Side-chain replacements in an antibody Fv directed at a bacterial helix-turn-helix protein

The target was a bacterial helix-turn-helix protein with the sequence: MTISDEKFKIALARSGLTIGQAAERAGISRQRYAMILNQKNVTPQALGKIARSLGVDVTEIIDAKFIVTENNN

The starting Fv, numbered sequentially along each chain, was: VH: QVQLQQPGTDLVKPGASVKLSCKASGYTFTGRFMHWVKQRPGQGLEWIGNIYAEDGYINQNEKFKNKATLTVDKSSSTAYMHLSSLTSEDSAVYYCAIYGAESSYWGQGTTLTVSS VL: DIVMTQSQKFMSTSVGDRVSVTCKASQNVGNLLAWYQQKPGQSPKALIYSASNRYSGVPDRFTGSGSGTDFTLTISDVQSEDLTEYFCEQFDSGTLTFGGGTKLEIK

The two are predicted to dock like this:
């Protein structure tokens, strides 16, 4: 899975946090936080830390092609 | 699906306090910021602040720091806003809301009336 | 605080017309601007995020444009249900601020 740069920027702005504050809330260094944002294959655990640090669900920050659509009757 | 349930109305006396509630469902409550917004009749919207449900971290509009206190109860998935020293200026609709990059969910609002 | 100004409080239009609602920020907010619709007695409904992106389920007739300080919400082929109030919101700074609103009325 990859993190969408645009969705991340929006979610960070909506949280009111700086990127350093978001990293602190994720319990990781700013450098590691930035590395996760640029990874081609983010682990579910790393993705969860990023989403939680921003107060959003993981589907709000991943690229649309990785989003599982819920069943429509 | 995401739902934010707010009581429809509350009537209080000047000088009193009130605790407004917002019960959340349909998402992981502890993983989201809950926002509070005030709307006075004919005057538009003012952002009060937000609270992160997991740890109670607060970002708050300086205008409201001595008026509003934000809390959460994780066990009931409910956010609260305590308003103190009520005056007629506090009569408004108060919304809770959550935001994401591509999502926006609002409660139906609580109409607070502070009688003169 | 960033002041969001909607200079027109009321605008008259007709069903089928094209109307544009404007919003000006007191400082550069990039594209971190949203548009909302609010009908009487209802909570705000989000239409546009990041100045130009429609939320899911928002009709194609709603188009957002602009960046920096000057923003526009354009409604093409106005429908009767569109004759209500619209306001902008900036979320660039830590304190979110809203425009005063623009009410669309039947001509």
């Amino acid at each position: 899975m990859t993190i969408s740069d645009e969705k991340f920027k929006i979610a960070l702005a909506r949280s009111g946090l700086t990127i350093g504050q978001a990293a602190e809330r994720a319990g990781i260094s700013r450098q590691r936080y930035a590395m996760i944002l640029n990874q081609k294959n983010v682990t579910p655990q790393a993705l969860g830390k990023i989403a939680r640090s921003l107060g959003v669900d993981v589907t709000e920050i991943i690229d649309a092609k990785f989003i599982v659509t819920e069943n429509n009757n | 699906q995401v739902q934010l349930q707010q009581p429809g109305t509350d009537l209080v006396k000047p000088g009193a306090s009130v605790k407004l509630s917002c019960k959340a469902s349909g998402y992981t409550f502890t993983g989201r910021f809950m926002h509070w917004v005030k709307q006075r009749p004919g005057q538009g919207l003012e952002w009060i602040g937000n609270i992160y449900a997991e740890d109670g971290y607060i970002n708050q509009n300086e205008k409201f720091k001595n008026k509003a206190t934000l809390t959460v109860d994780k066990s009931s998935s409910t956010a609260y806003m305590h308003l103190s020293s009520l005056t007629s200026e506090d009569s408004a609709v108060y919304y809770c809301a959550i935001y994401g990059a591509e999502s926006s969910y609002w409660g139906q609002g609580t109409t607070l009336t502070v009688s003169s | 605080d960033i002041v969001m100004t909607q200079s027109q409080k009321f605008m008259s239009t007709s069903v089928g017309d094209r109307v544009s609602v404007t919003c000006k920020a007191s400082q550069n907010v990039g594209n971190l601007l949203a548009w909302y619709q609010q009908k009487p007695g209802q909570s705000p409904k989000a239409l546009i995020y990041s100045a130009s992106n429609r939320y899911s389920g928002v009709p194609d007739r709603f188009t957002g444009s602009g960046s920096g300080t000057d923003f526009t919400l354009t409604i093409s082929d106005v429908q009767s249900e569109d004759l209500t109030e619209y306001f902008c919101e900036q979320f660039d700074s830590g304190t979110l601020t809203f425009g005063g609103g623009t009410k669309l009325e039947i001509k």

All structures and binding effects described here were inferred by computation, not observed in experiments.

The first design, light Tyr55Arg in CDR-L2, raised predicted affinity sharply. The tyrosine had only grazed target Arg14, and the arginine made no steady contact. Light Ser50 gained packing against target Ile10, but the contacts offered little explanation for so large an effect. This design became the parent.

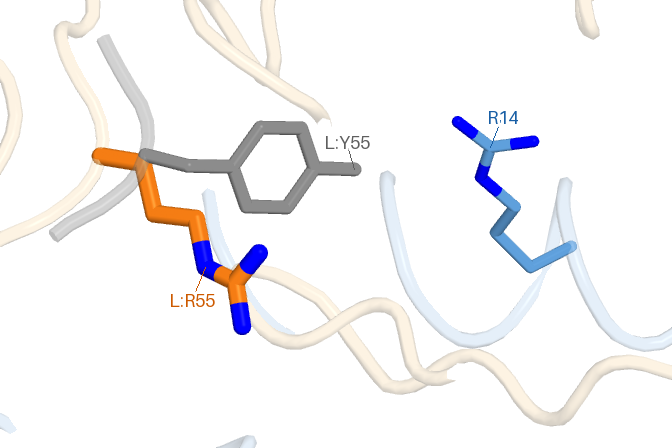
Light Tyr55Arg near target Arg14, with the old side chain gray, the new one orange and target residues blue. These views use one predicted model apiece and draw its polar contacts as dashes; the text goes by what most predictions agree on, which may be fewer bonds.

Heavy Gly100Leu in CDR-H3 was predicted to impair binding severely. The glycine had lain close to target Ile10, Arg14, Val56 and Glu60, whereas the leucine only brushed Glu60. Heavy Arg32 gained a salt bridge to target Glu60, but it and heavy Tyr52 lost their hydrogen bonds to the target backbone. The site probably lacked room for leucine, and the parent was retained.

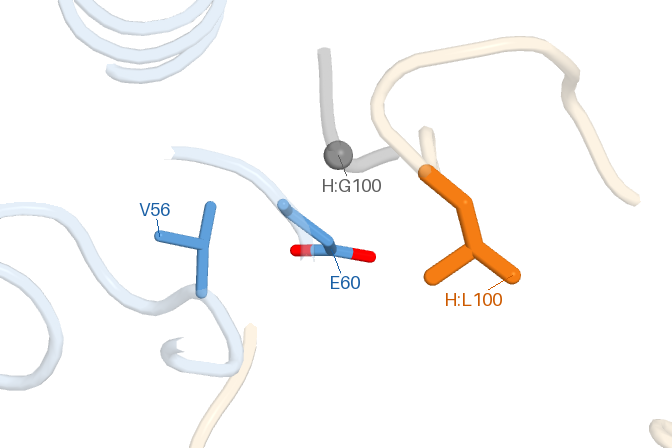
Heavy Gly100Leu with target Val56 and Glu60.

With heavy Glu102Leu/light Phe91Leu, predicted affinity fell steeply, and no reliable complex could be modelled. In the parent, the backbone of heavy Glu102 in CDR-H3 hydrogen-bonded to target Glu60, while light Phe91 in CDR-L3 lay against target Ile10, Ala13 and Arg14. Leucine may have covered that helical surface poorly, but the replacements could not be judged separately.

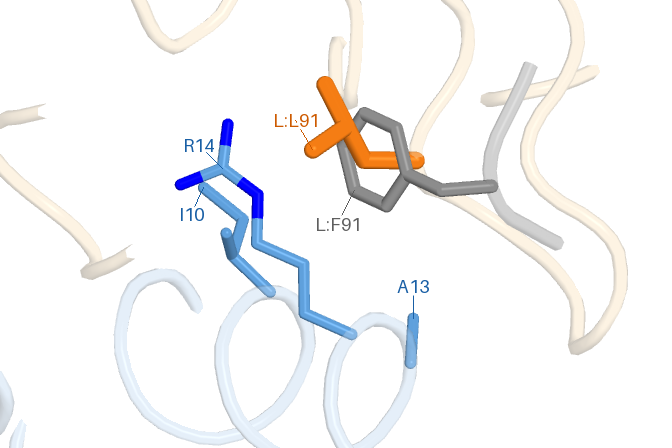
Light Phe91Leu with target Ile10, Ala13 and Arg14.

Predicted affinity dropped heavily for heavy Arg32Gln/light Glu89Tyr, which also lacked a credible binding mode. Heavy Arg32 in CDR-H1 had hydrogen-bonded to the backbone of target Gly55 and rested on Val56, and light Glu89 in CDR-L3 had formed a salt bridge with target Arg14. Both replacements removed a charge from the interface, and either could have contributed.

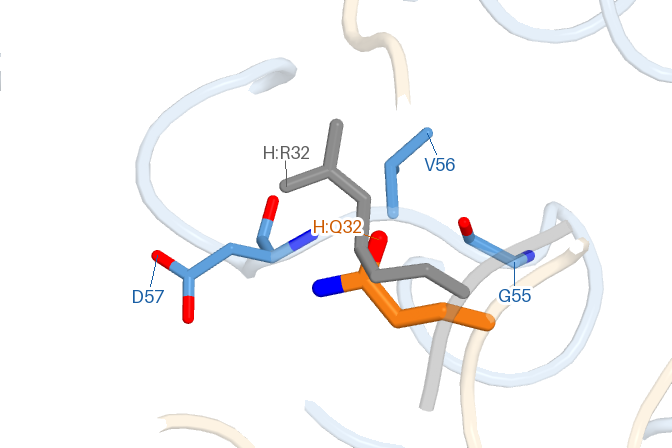
Heavy Arg32Gln with target Gly55, Val56 and Asp57.

Heavy Tyr52Val in CDR-H2 left predicted affinity essentially unchanged. The tyrosine had packed against target Arg25 and Gly55 and hydrogen-bonded to the backbone of target Arg52; valine kept only the Arg25 contact. The ring and its hydroxyl therefore appeared dispensable, although the parent was not displaced.

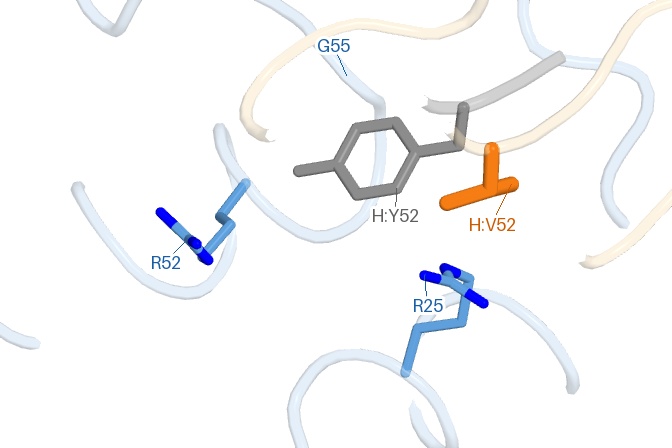
Heavy Tyr52Val with target Arg25, Arg52 and Gly55.

Heavy Tyr52Glu/light Asn53Gly was predicted to impair binding greatly. The glutamate formed a salt bridge with target Arg25 but gave up the tyrosine's other contacts, while the glycine in CDR-L2 lost the asparagine's hydrogen bond to target Glu6. Since valine had been tolerated, removal of the ring seemed an unlikely cause. An extra acid beside heavy Asp55, already paired with target Arg25, or the light-chain replacement might have been responsible.

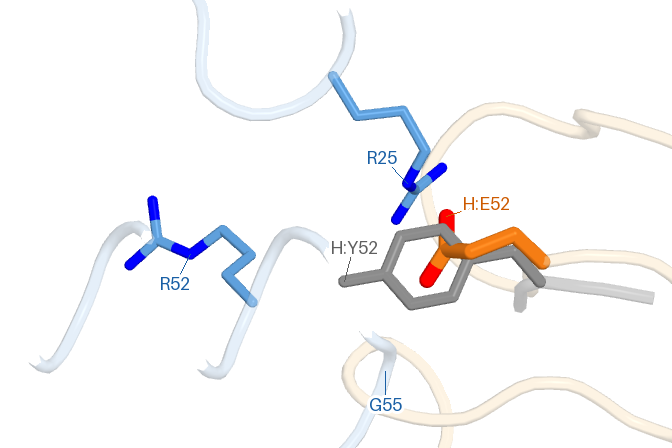
Heavy Tyr52Glu with target Arg25, Arg52 and Gly55.

A large fall in predicted affinity followed heavy Arg32Tyr. The tyrosine still packed on target Val56, added a contact with Asp57, and hydrogen-bonded to the backbone of Asp57 instead of Gly55. Elsewhere, heavy Glu102 lost its backbone hydrogen bond to target Glu60. The new contacts did not compensate, perhaps because a positive charge suited the neighborhood of target Asp57 and Glu60.

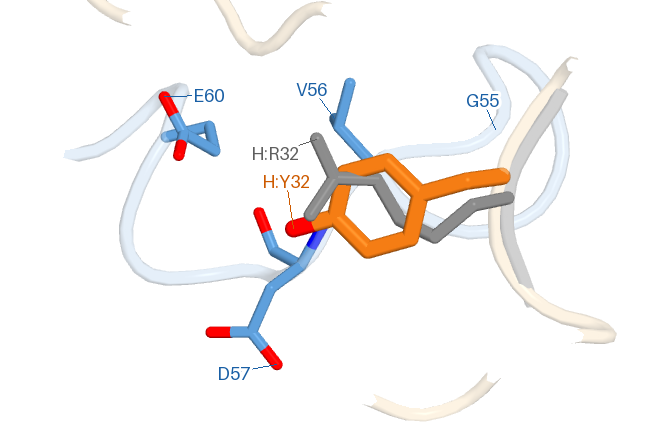
Heavy Arg32Tyr with target Gly55, Val56, Asp57 and Glu60.

Heavy Tyr52Asn/Ala101Val was predicted to improve binding. The asparagine retained only a glancing contact with target Arg25, against which heavy Tyr57 now packed. In CDR-H3, the valine kept the alanine's contacts with target Lys7 and Ile10 and its backbone hydrogen bond to Glu60, while adding packing against Ala11 and Glu60. Heavy Arg32 exchanged its bond to target Gly55 for a salt bridge with Glu60. Better filling of the space between target helices was a plausible explanation, although neither replacement was tested alone. Both were carried forward in the new parent.

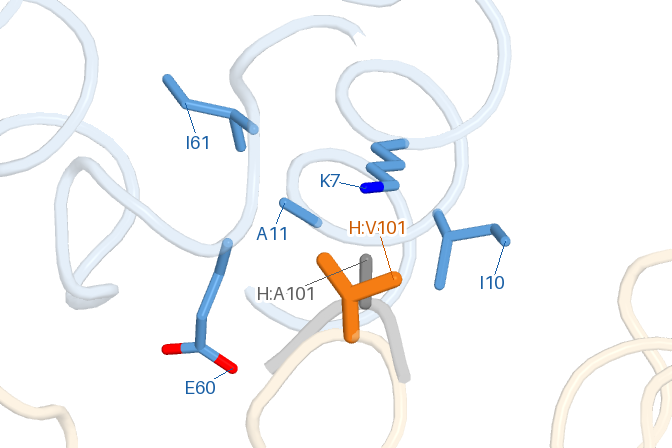
Heavy Ala101Val with target Lys7, Ile10, Ala11, Glu60 and Ile61.

For heavy His35Gln/Val101Glu, predicted affinity fell drastically and the complex could not be placed with confidence. Heavy His35 in CDR-H1 had made only marginal contact with target Arg14. Glutamate at the valine's site would have put a negative charge beside nonpolar target Ile10 and Ala11 and acidic Glu60. That mismatch seemed the likelier cause, though a role for the glutamine was not excluded.

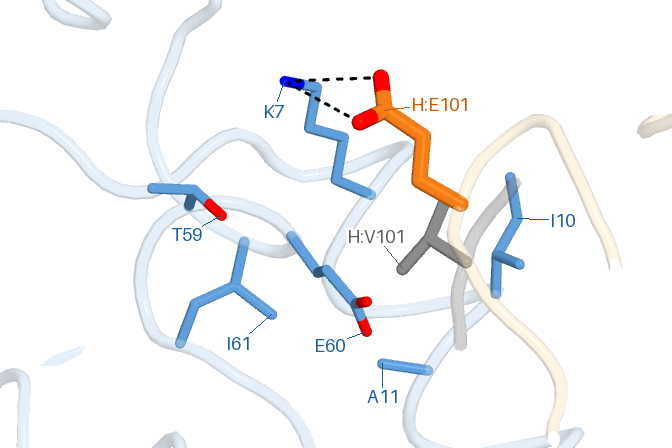
Heavy Val101Glu with target Lys7, Ile10, Ala11, Thr59, Glu60 and Ile61.

The framework replacement light Tyr49Met made no appreciable difference to predicted affinity. The tyrosine had packed against target Ile10, whereas methionine merely grazed target Arg14, and light Ser50 and Phe91 also lost their packing on Ile10. The contacts did not explain why these losses were tolerated. The parent kept its tyrosine.

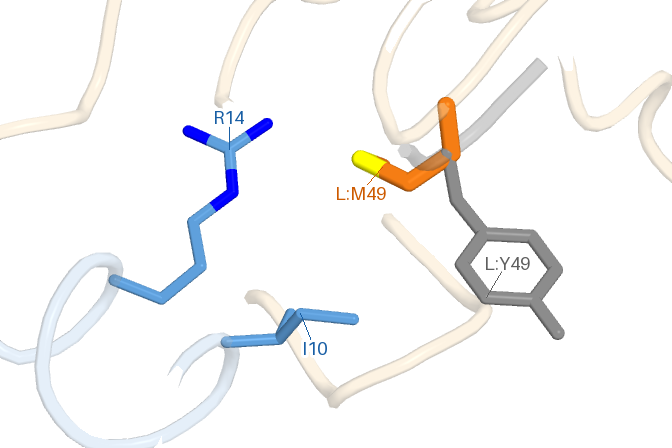
Light Tyr49Met with target Ile10 and Arg14.

Heavy Glu102Val/light Glu89Asp was predicted to impair binding severely, leaving no dependable model of the complex. Heavy Glu102 had no steady target contact in this parent, while light Glu89 still paired with target Arg14. Aspartate preserved the charge but may have been too short to reach. Alternatively, valine may have disturbed CDR-H3.

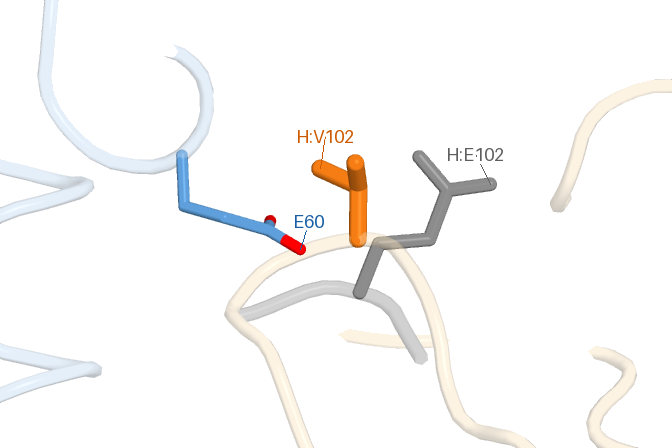
Heavy Glu102Val with target Glu60.

Predicted affinity fell with light Phe91Asp. The aspartate formed a salt bridge with target Arg14 and still touched Ile10, but lost the ring's packing on Ala13 and Arg14. Light Leu32, Tyr49 and Ser50 also lost packing on this helix. New polar contacts from CDR-H3 did not offset the change, suggesting that nonpolar coverage mattered more here than another charge pair.

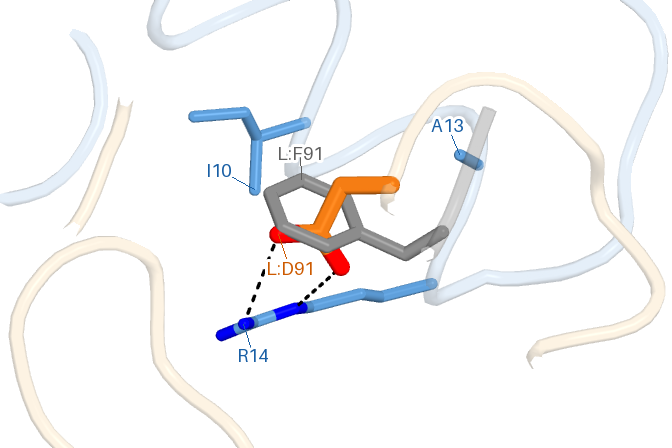
Light Phe91Asp with target Ile10, Ala13 and Arg14, the old binder superimposed on the new pose.

Heavy Glu54Asp/light Glu89Asp lowered predicted affinity sharply and yielded no trustworthy complex. Heavy Glu54 in CDR-H2 had only skirted target Arg52, whereas light Glu89 supplied the salt bridge to target Arg14. Both designs containing light Glu89Asp had thus fared alike, which pointed to side-chain length, although that replacement was never isolated.

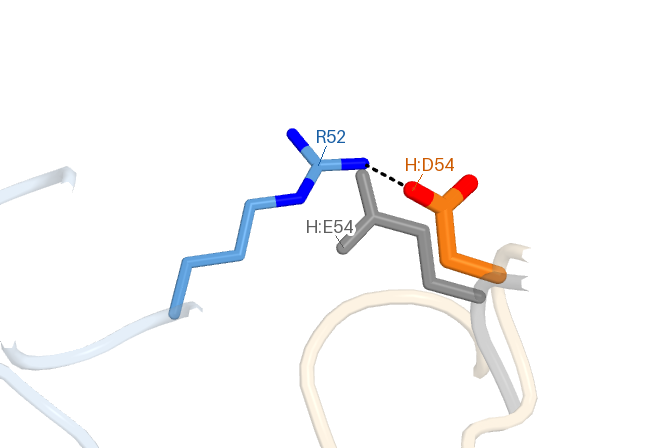
Heavy Glu54Asp with target Arg52.

With light Leu96Phe in CDR-L3, predicted affinity rose. Leucine had scarcely reached target Arg14, but phenylalanine packed against both Arg14 and Gly16, just beyond the end of the helix. The larger, flat ring probably filled space that leucine had left open. This design became the parent.

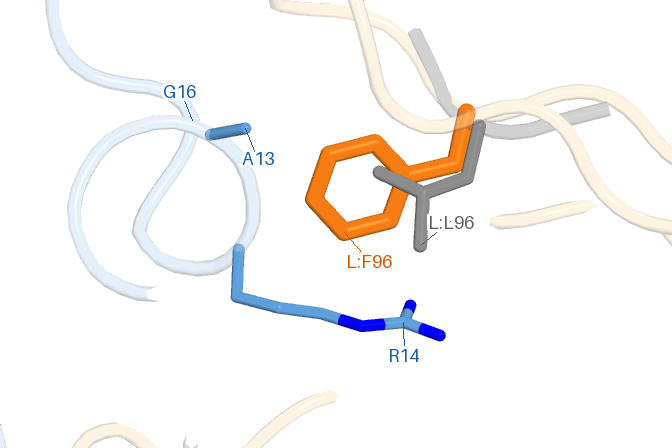
Light Leu96Phe with target Ala13, Arg14 and Gly16.

Light Glu89Tyr, on its own, was predicted to impair binding. The salt bridge to target Arg14 gave way to a faint contact, and light Tyr36 lost its hydrogen bond to the same arginine. New backbone hydrogen bonds to that residue from heavy Gly100 and light Tyr49 did not make up the difference, consistent with a need for an acidic partner. The parent was retained.

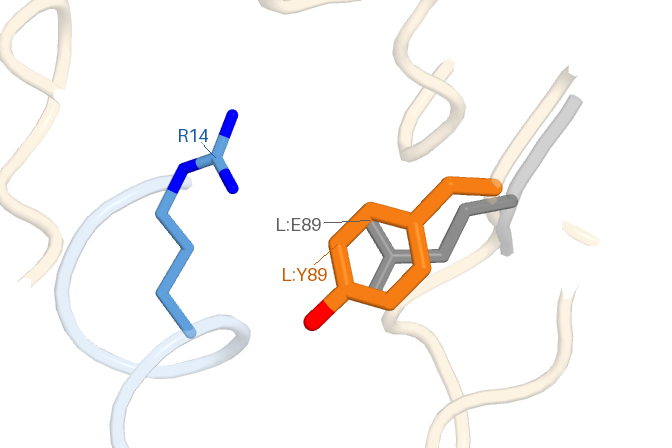
Light Glu89Tyr with target Arg14.

The best design combined heavy Tyr52Asn/Ala101Val with light Tyr55Arg/Leu96Phe. Its interface was modelled with confidence, and its predicted affinity was far above that of the starting Fv. Its sequence was: VH: QVQLQQPGTDLVKPGASVKLSCKASGYTFTGRFMHWVKQRPGQGLEWIGNINAEDGYINQNEKFKNKATLTVDKSSSTAYMHLSSLTSEDSAVYYCAIYGVESSYWGQGTTLTVSS VL: DIVMTQSQKFMSTSVGDRVSVTCKASQNVGNLLAWYQQKPGQSPKALIYSASNRRSGVPDRFTGSGSGTDFTLTISDVQSEDLTEYFCEQFDSGTFTFGGGTKLEIK

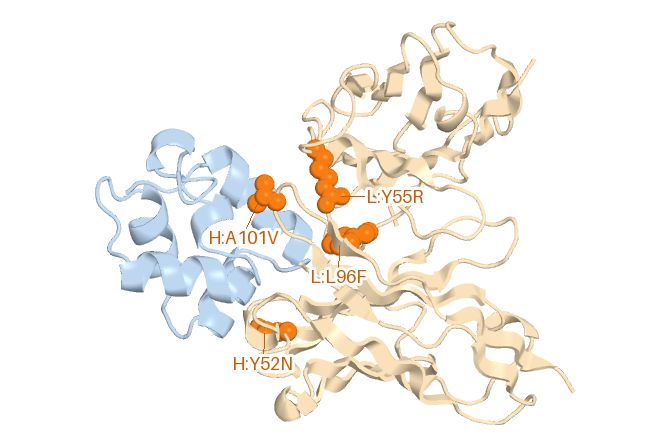
The final complex, with the target pale blue, the binder pale orange and side chains differing from the start as orange spheres.

Overall, the predictions favored a binder that enclosed target Arg14, with glutamate at light 89 for the salt bridge, a hydrogen bond from light Tyr36, and aromatic packing from light Phe91, light Phe96 and heavy Tyr99. Around target Ile10 and Glu60, they favored glycine at heavy 100, a compact nonpolar side chain such as valine at heavy 101, and arginine at heavy 32. Heavy Phe33 and Tyr57 covered target Leu17 and heavy Asp55 paired with target Arg25 in the final model, but these were never varied. Heavy 52 and light 49 tolerated the loss of their rings, and arginine was preferred to tyrosine at light 55 for unclear reasons.

The predictions argued against bulk at heavy 100, tyrosine at heavy 32, removing the charge at light 89, and trading the ring at light 91 for an acid. On the weaker evidence of paired replacements, they also discouraged shortening light Glu89 or placing an acid at heavy 52 or 101.